# Changing a binder for an XRE family transcriptional regulator, one step at a time

The target is an XRE family transcriptional regulator from Bifidobacterium; the sequence shown may be only one of its domains.

Target sequence: MRMFESKADFRAARERCGISQQMLASKASVKVLSVKRWEKPGEAEAPSDVQTWLGHMLDLHIQAVESALDAVEEMTETQGHAPSHVDLIYYRSQAHYDTYGRDEGDYAIVNARSREIAAILEAQGIEARFKYPEDDEAGFQRLANTR

Starting binder design: DWYIVLDVEFLQEALDFLRRFLEDFLGNPELSDEEAKELFDKLKKVVYELYLEKYSSIFSSDPGEREKGKREFFEELQKSFKEEVAEFLEEREQ

Folding the sequences together gives this model.
Amino acid sequence: MRMFESKADFRAARERCGISQQMLASKASVKVLSVKRWEKPGEAEAPSDVQTWLGHMLDLHIQAVESALDAVEEMTETQGHAPSHVDLIYYRSQAHYDTYGRDEGDYAIVNARSREIAAILEAQGIEARFKYPEDDEAGFQRLANTR
Amino acid sequence: DWYIVLDVEFLQEALDFLRRFLEDFLGNPELSDEEAKELFDKLKKVVYELYLEKYSSIFSSDPGEREKGKREFFEELQKSFKEEVAEFLEEREQ
């Protein structure tokens, strides 16, 4: 079961998914130092079940990114031209996500998907911006509060 | 000129709703894999079109409006799915 060709591939996949070393350590029921060793040349490799789980997380990440890009492409066809920009929902913290987000989840994983979507949109010439869930209507209150 | 607010998780929820709709609706074995894929693609376009139309109510900062907007989105989505499937099946029979 070869999920990753190298420790660098393993580390890159973890970072791409927005999974911190601490989150991975907690998932695998090990200390963070173990994860650091799994990513360090000359040390033990991650156990196969951890690599399989990360591979699954990477697949979910890719599917979410591809679905979002497909949606923008189809909307562009419907409108007849590309959008001026895309606002992507972003979260400040797990508590913020627990309040405004959906279902069980981890805010850093969701943000990593949004960052990758933004990067790809920008490479296609479509401006991407991030917004917090409450920005649209709370903006007037925030402007008034910052005076 | 247009722009969109894209909530990756809400989009995934809408696509999951589509998948569940097809699984529940297509208990009939008469559709081929190719026909099922064609129908899925048509319904996916319905998801995106409705998202584009309704996103402002879905992303209101008012929790009450947000919850109502999401509920109405899925109610409208289910209605549109039924209409699209009926049209698809009628075309297939002709």

The structures and the outcomes below all come from a prediction model, not from measurement, and real binding may differ.

## Step 1: E49R and L52G

Both changes sit on the binder's second helix, and the starting design serves as the first running best. Mutant E49R and L52G; the target binding is predicted to be diminished. In the running best, Leu52 packs against the target's Met75 and Gln79, while Glu49 only grazes Thr78. Gly52 just brushes Met75 and Leu143, and Arg49 finds no lasting partner. Glycine has no side chain to cover Met75, which probably contributes, though the two changes are not separated. A new salt bridge from the binder's Asp7 to the target's Arg102 does not compensate. The running best stays as it was.

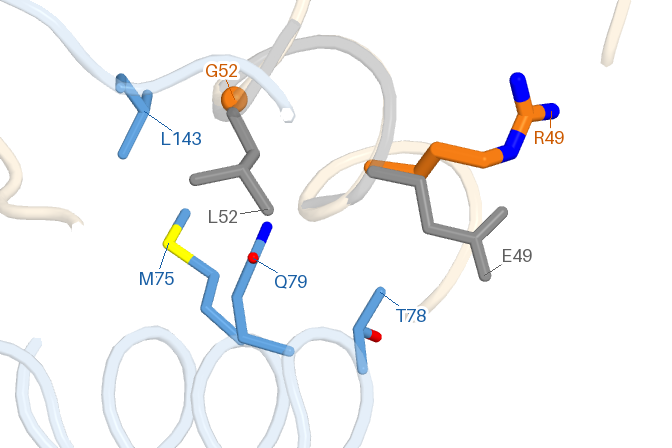
Close-up of E49R and L52G, with old side chains in gray, new ones in orange, and the target's Met75, Thr78, Gln79 and Leu143 in blue. In every panel, a dashed line is a polar contact in that particular model; the text follows the consensus of the predictions, so the two can differ.

## Step 2: Y55K

Residue 55 lies further along the same helix. The Y55K variant's grip on the target is predicted to be tighter than before, so Lys55 is carried forward. Neither Tyr55 nor Lys55 holds a steady contact with the target, so the contacts at this position do not explain the gain. Elsewhere, the binder's Trp2 side chain gains a hydrogen bond to the backbone of the target's Ala82, and Ile4 now reaches Val72 and Pro83. The hydrogen bond from Gln12 to Ser67 is lost. Why a distant lysine would bring these shifts is unclear.

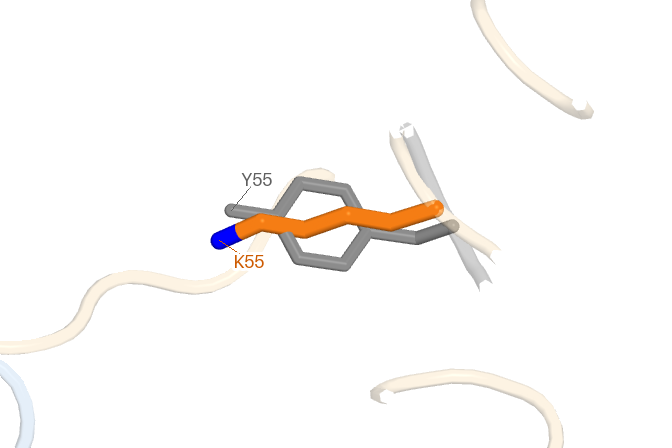
Close-up of Y55K, with no target residue near enough to be drawn.

## Step 3: L11K and L52N

Leu11 is on the binder's first helix, against the target's Ala68 and Ala71; Leu52, on the second, touches Met75. Summary for L11K with L52N: a large setback, by prediction. The model no longer places the binder on the target with any confidence, so there are no new contacts worth reading. Both changes put a polar group where a greasy one had been, and L11K also brings a charge to a nonpolar patch, a likely source of trouble. Which change does more harm cannot be told. The running best still has both leucines.

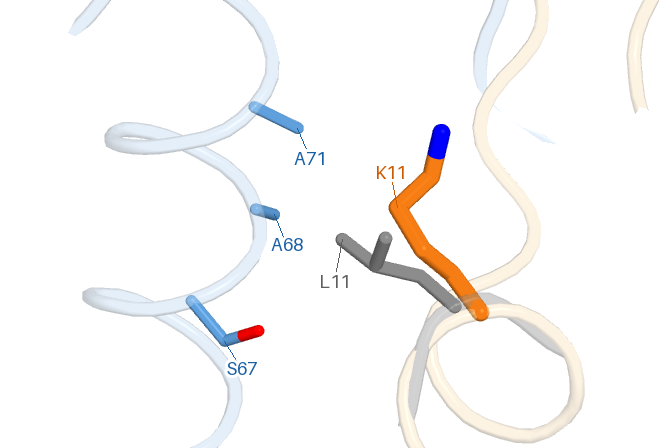
Close-up of L11K, with the target's Ser67, Ala68 and Ala71.

## Step 4: I4V

Ile4 is in the binder's first strand, which pairs with the target through backbone hydrogen bonds. In the presence of I4V, predicted binding appears unaffected. Ile4 packs against the target's Val72, Met75, Pro83 and Val86. The smaller Val4 keeps Met75 and Val86 but gives up the other two. Backbone pairing with Asp87 survives, while pairing with His85 goes. Valine is still nonpolar, which may be enough here. With no gain, Ile4 stays in the running best.

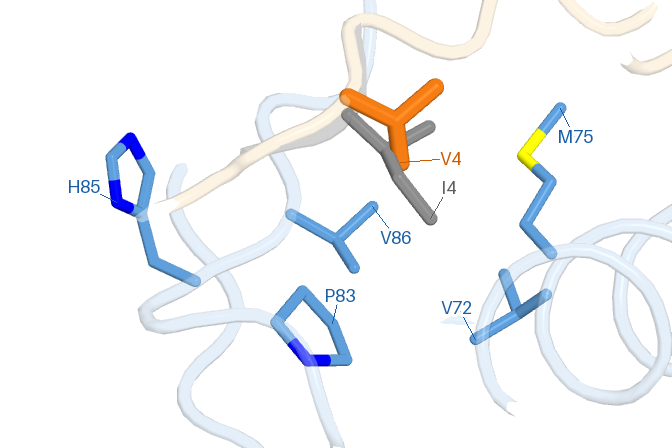
Close-up of I4V, with the target's Val72, Met75, Pro83, His85 and Val86.

## Step 5: I4L and L6M

These two changes fall on the same strand. Mutant I4L and L6M; the target binding is predicted to be preserved. Leu4 holds on to Met75 and Val86 of the target but loses Val72 and Pro83. Met6 keeps Ala68 and Leu88 and loses Val86. Both residues retain all their backbone pairing, with His85 and Asp87 for residue 4 and with Asp87 and Ile89 for residue 6. One nonpolar side chain replaces another each time, which fits the small effect. The running best is unchanged.

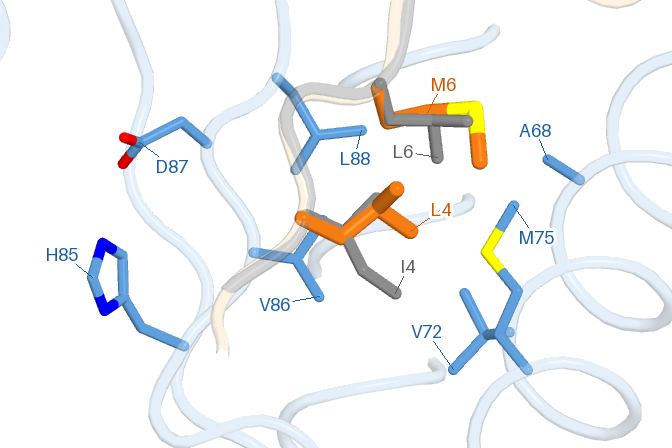
Close-up of I4L and L6M, with the target's Ala68, Val72, Met75, His85, Val86, Asp87 and Leu88.

## Step 6: K44L

Lys44, on the binder's second helix, forms a salt bridge with the target's Asp70. The K44L variant's grip on the target is predicted to be looser than before. Leu44 finds no steady contact, and the neighboring Tyr48 also loses its hydrogen bond to Asp70. The binder's Glu13 picks up a salt bridge with Arg102, but this does not make up the difference. The likely reason is simple: leucine has no charge to offer an acidic residue. Lys44 stays.

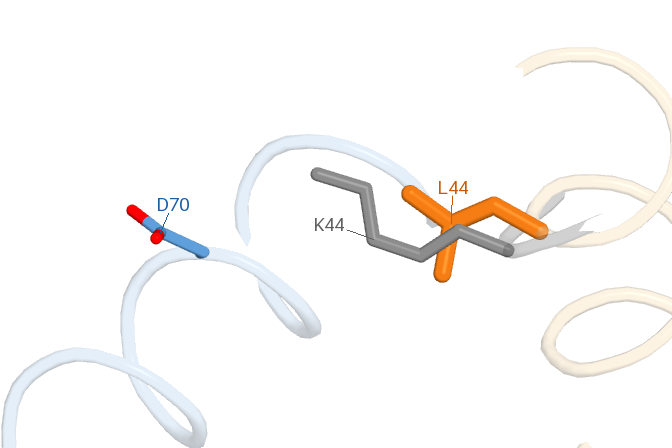
Close-up of K44L, with the target's Asp70.

## Step 7: L6I and E13D

Residue 6 is in the first strand and residue 13 on the first helix. Summary for L6I with E13D: an improvement, by prediction, and both changes enter the running best. Ile6 trades the target's Ala68 for Val72 while keeping Val86, Leu88 and its backbone pairing. Glu13 only skims Arg102, whereas Asp13 forms a salt bridge with it, and the binder's Glu9 gains one to the same arginine. More negative charge gathered around Arg102 may help, but the pair was tried together, so neither change can claim the gain. Some contacts are lost, including those of Ile4 with Val72 and Pro83.

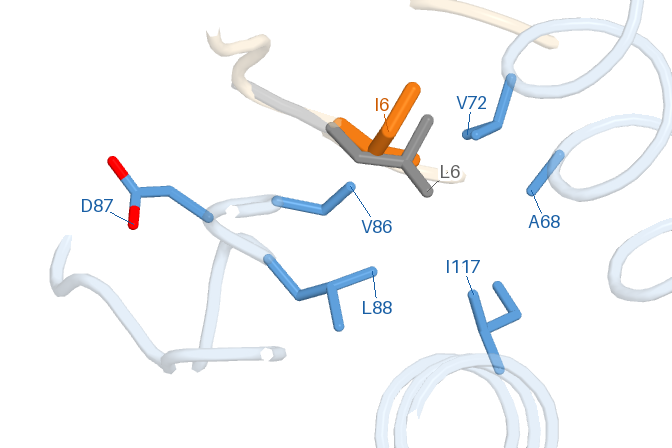
Close-up of L6I, with the target's Ala68, Val72, Val86, Asp87, Leu88 and Ile117.

## Step 8: I6W and L52Y

The new Ile6 is changed here, along with Leu52, which now touches only the target's Gln79. In the presence of I6W and L52Y, predicted binding appears greatly diminished. Trp6 still packs on Val86 and Leu88 and keeps its backbone pairing, but swaps Val72 for Ala71. Tyr52 touches Met75 instead of Gln79. Meanwhile, the binder's Ile4 and Tyr51 both lose Met75. Two bulky aromatic rings may crowd out these neighbors, though the share of each is unknown. The running best keeps Ile6 and Leu52.

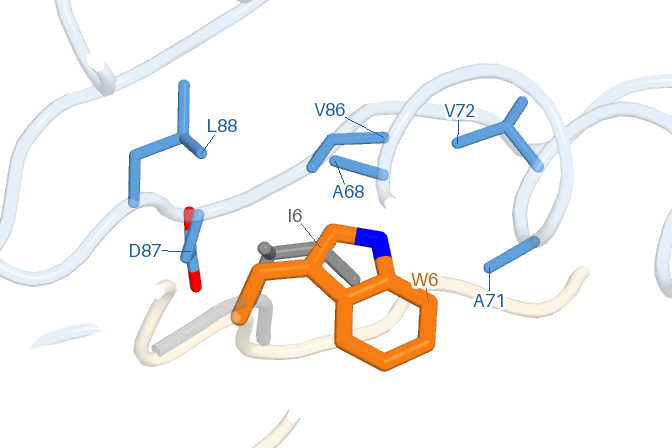
Close-up of I6W, with the target's Ala68, Ala71, Val72, Val86, Asp87 and Leu88.

## Step 9: E9K and L11I

Both residues lie on the first helix. Mutant E9K and L11I; the target binding is predicted to be strongly diminished. Glu9 has a busy role: it hydrogen-bonds to the target's Tyr97, packs on Tyr97 and Val110, and forms a salt bridge with Arg102. Lys9 drops all of this for a salt bridge with Asp103. Ile11 merely grazes Ser67 and Ala71, where Leu11 packs on Ala68 and Ala71. Placing a positive charge near Arg102 is a plausible cause, but this pair alone cannot say how much L11I adds. Neither change is kept.

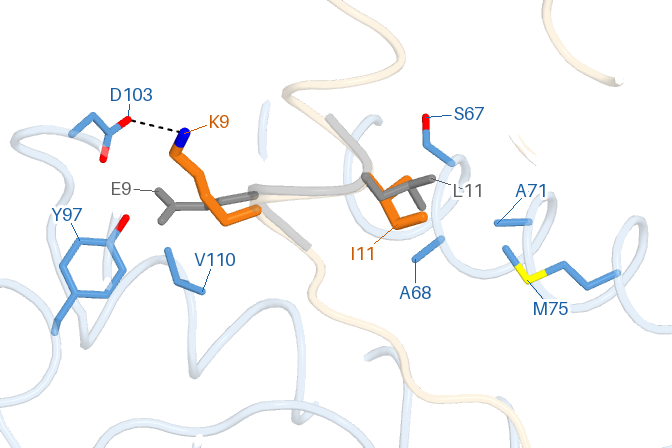
Close-up of E9K and L11I, with the target's Ser67, Ala68, Ala71, Met75, Tyr97, Asp103 and Val110.

## Step 10: L11V

Here residue 11 changes alone. The L11V variant's grip on the target is predicted to be no tighter or looser than before. Val11 leaves the target's Ala68 and Ala71 and packs on Ser67 instead. The binder's Val8 gains contacts with Ala64 and Ile117, which may offset the loss. Leu11 remains in the running best.

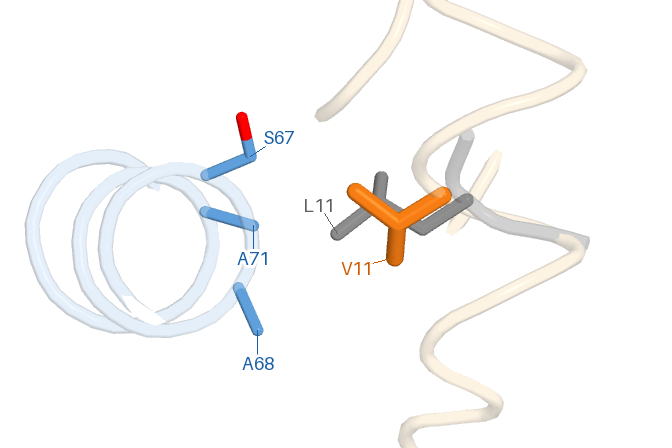
Close-up of L11V, with the target's Ser67, Ala68 and Ala71.

## Step 11: V5T

Val5 is in the first strand, next to the target's Asp87 and Ile89. Summary for V5T: a neutral change, by prediction. Thr5 packs on the same two residues. The side chains are similar in size, which fits the result, and Val5 stays.

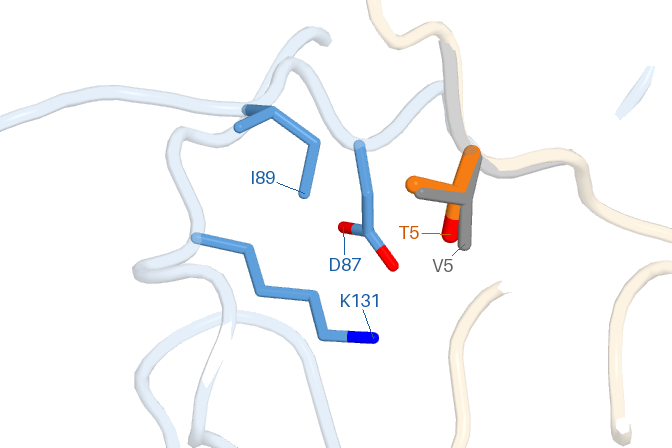
Close-up of V5T, with the target's Asp87, Ile89 and Lys131.

## Step 12: K45R

Lys45, on the second helix, comes only marginally close to the target's Glu74. In the presence of K45R, predicted binding appears unaffected. Arg45 has the same slight contact and the same positive charge, so little has changed. The running best keeps Lys45.

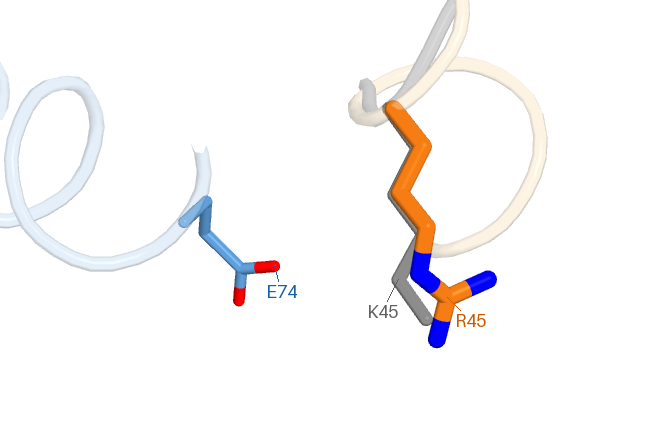
Close-up of K45R, with the target's Glu74.

## Step 13: I4A and V5T

V5T returns, now beside a much smaller residue 4. Mutant I4A and V5T; the target binding is predicted to be preserved. Ala4 loses the packing on the target's Met75 and Val86 but keeps the backbone pairing with Asp87, which may be what matters most at this position. Thr5 again packs on Asp87 and Ile89. The binder's Tyr3 loses a hydrogen bond to Glu137. The running best does not change.

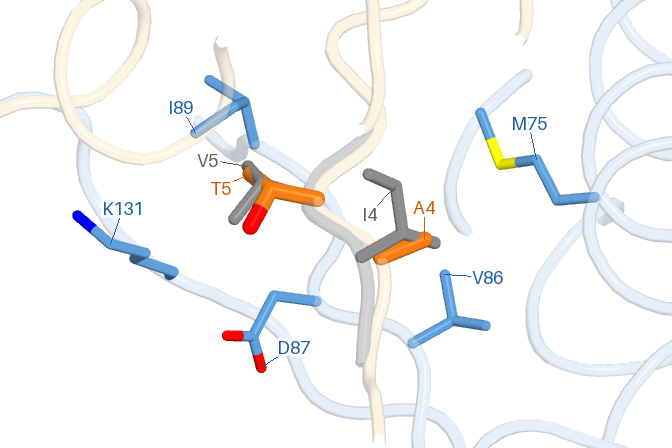
Close-up of I4A and V5T, with the target's Met75, Val86, Asp87, Ile89 and Lys131.

## Step 14: E9K

This step tests E9K without L11I. The E9K variant's grip on the target is predicted to be looser than before. Lys9 now only grazes Tyr97, Glu104 and Val110 on the target, and the salt bridge and hydrogen bonds of Glu9 are gone. Trp2 gains hydrogen bonds at His81 and Ala82, yet these do not rescue the design. Losing a negative charge beside Arg102 is the likely reason. Glu9 stays.

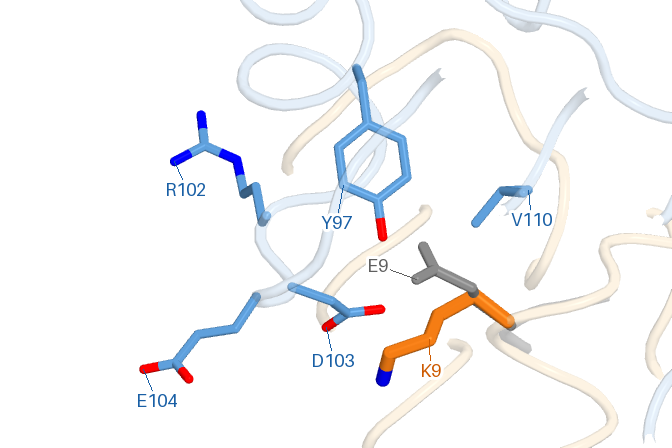
Close-up of E9K, with the target's Tyr97, Arg102, Asp103, Glu104 and Val110.

## Step 15: S60A

Ser60 is in a loop at the edge of the interface, just touching the target's Pro133. Summary for S60A: a neutral change, by prediction. Ala60 has the same faint contact, so the lost hydroxyl was probably doing little for binding. Ser60 is retained.

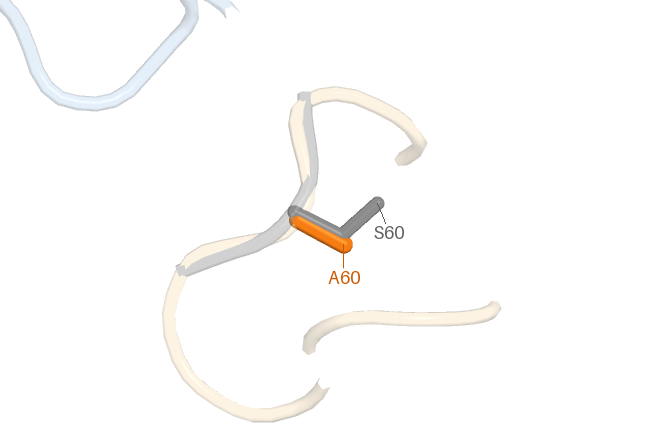
Close-up of S60A, with no target residue near enough to be drawn.

## Step 16: Y51E

Tyr51, on the second helix, packs on the target's Met75. In the presence of Y51E, predicted binding appears unaffected. Glu51 has no steady contact, and the binder's Ile4 also leaves Met75. However, Glu49 moves onto Met75, and Leu11 and Val8 gain contacts with Ser67 and Val110. These shifts may balance the loss. Tyr51 stays in the running best.

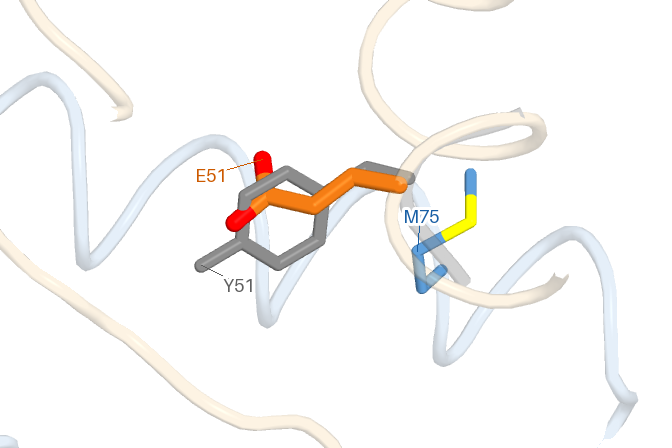
Close-up of Y51E, with the target's Met75.

## The overall best

The best design is the one reached with L6I and E13D. It differs from the start by those two changes and Y55K, and is predicted to bind better than the starting design.

Best binder design: DWYIVIDVEFLQDALDFLRRFLEDFLGNPELSDEEAKELFDKLKKVVYELYLEKKSSIFSSDPGEREKGKREFFEELQKSFKEEVAEFLEEREQ

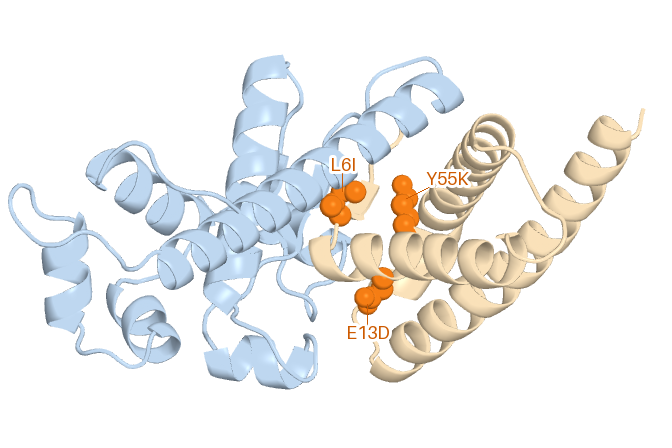
The whole complex, with the target in pale blue, the binder in pale orange, and the side chains that differ from the start as orange spheres.

## What this target wants from a binder

The predictions favor charge matching at two places. Position 9 wants an acidic side chain near the target's Arg102 and Tyr97, since lysine there does worse even alone. Position 44 wants a positive charge facing Asp70, since leucine loses the salt bridge. Aspartate at 13 also suits Arg102, though it was tried only together with L6I.

The first strand appears to rely heavily on backbone pairing. Position 4 tolerates valine, and also leucine or alanine in paired changes, while position 5 accepts valine or threonine. At position 6, isoleucine is favored and methionine is tolerated, both in pairs; tryptophan is best avoided, though L52Y accompanied it.

Position 11 favors a nonpolar side chain: valine holds up, while lysine fails alongside L52N. Leucine is the safest choice at 52, where every replacement came with a second change and did worse. Positions 45, 51 and 60 look forgiving of the single changes tried. Lysine at 55 is favored, but its contacts do not say why.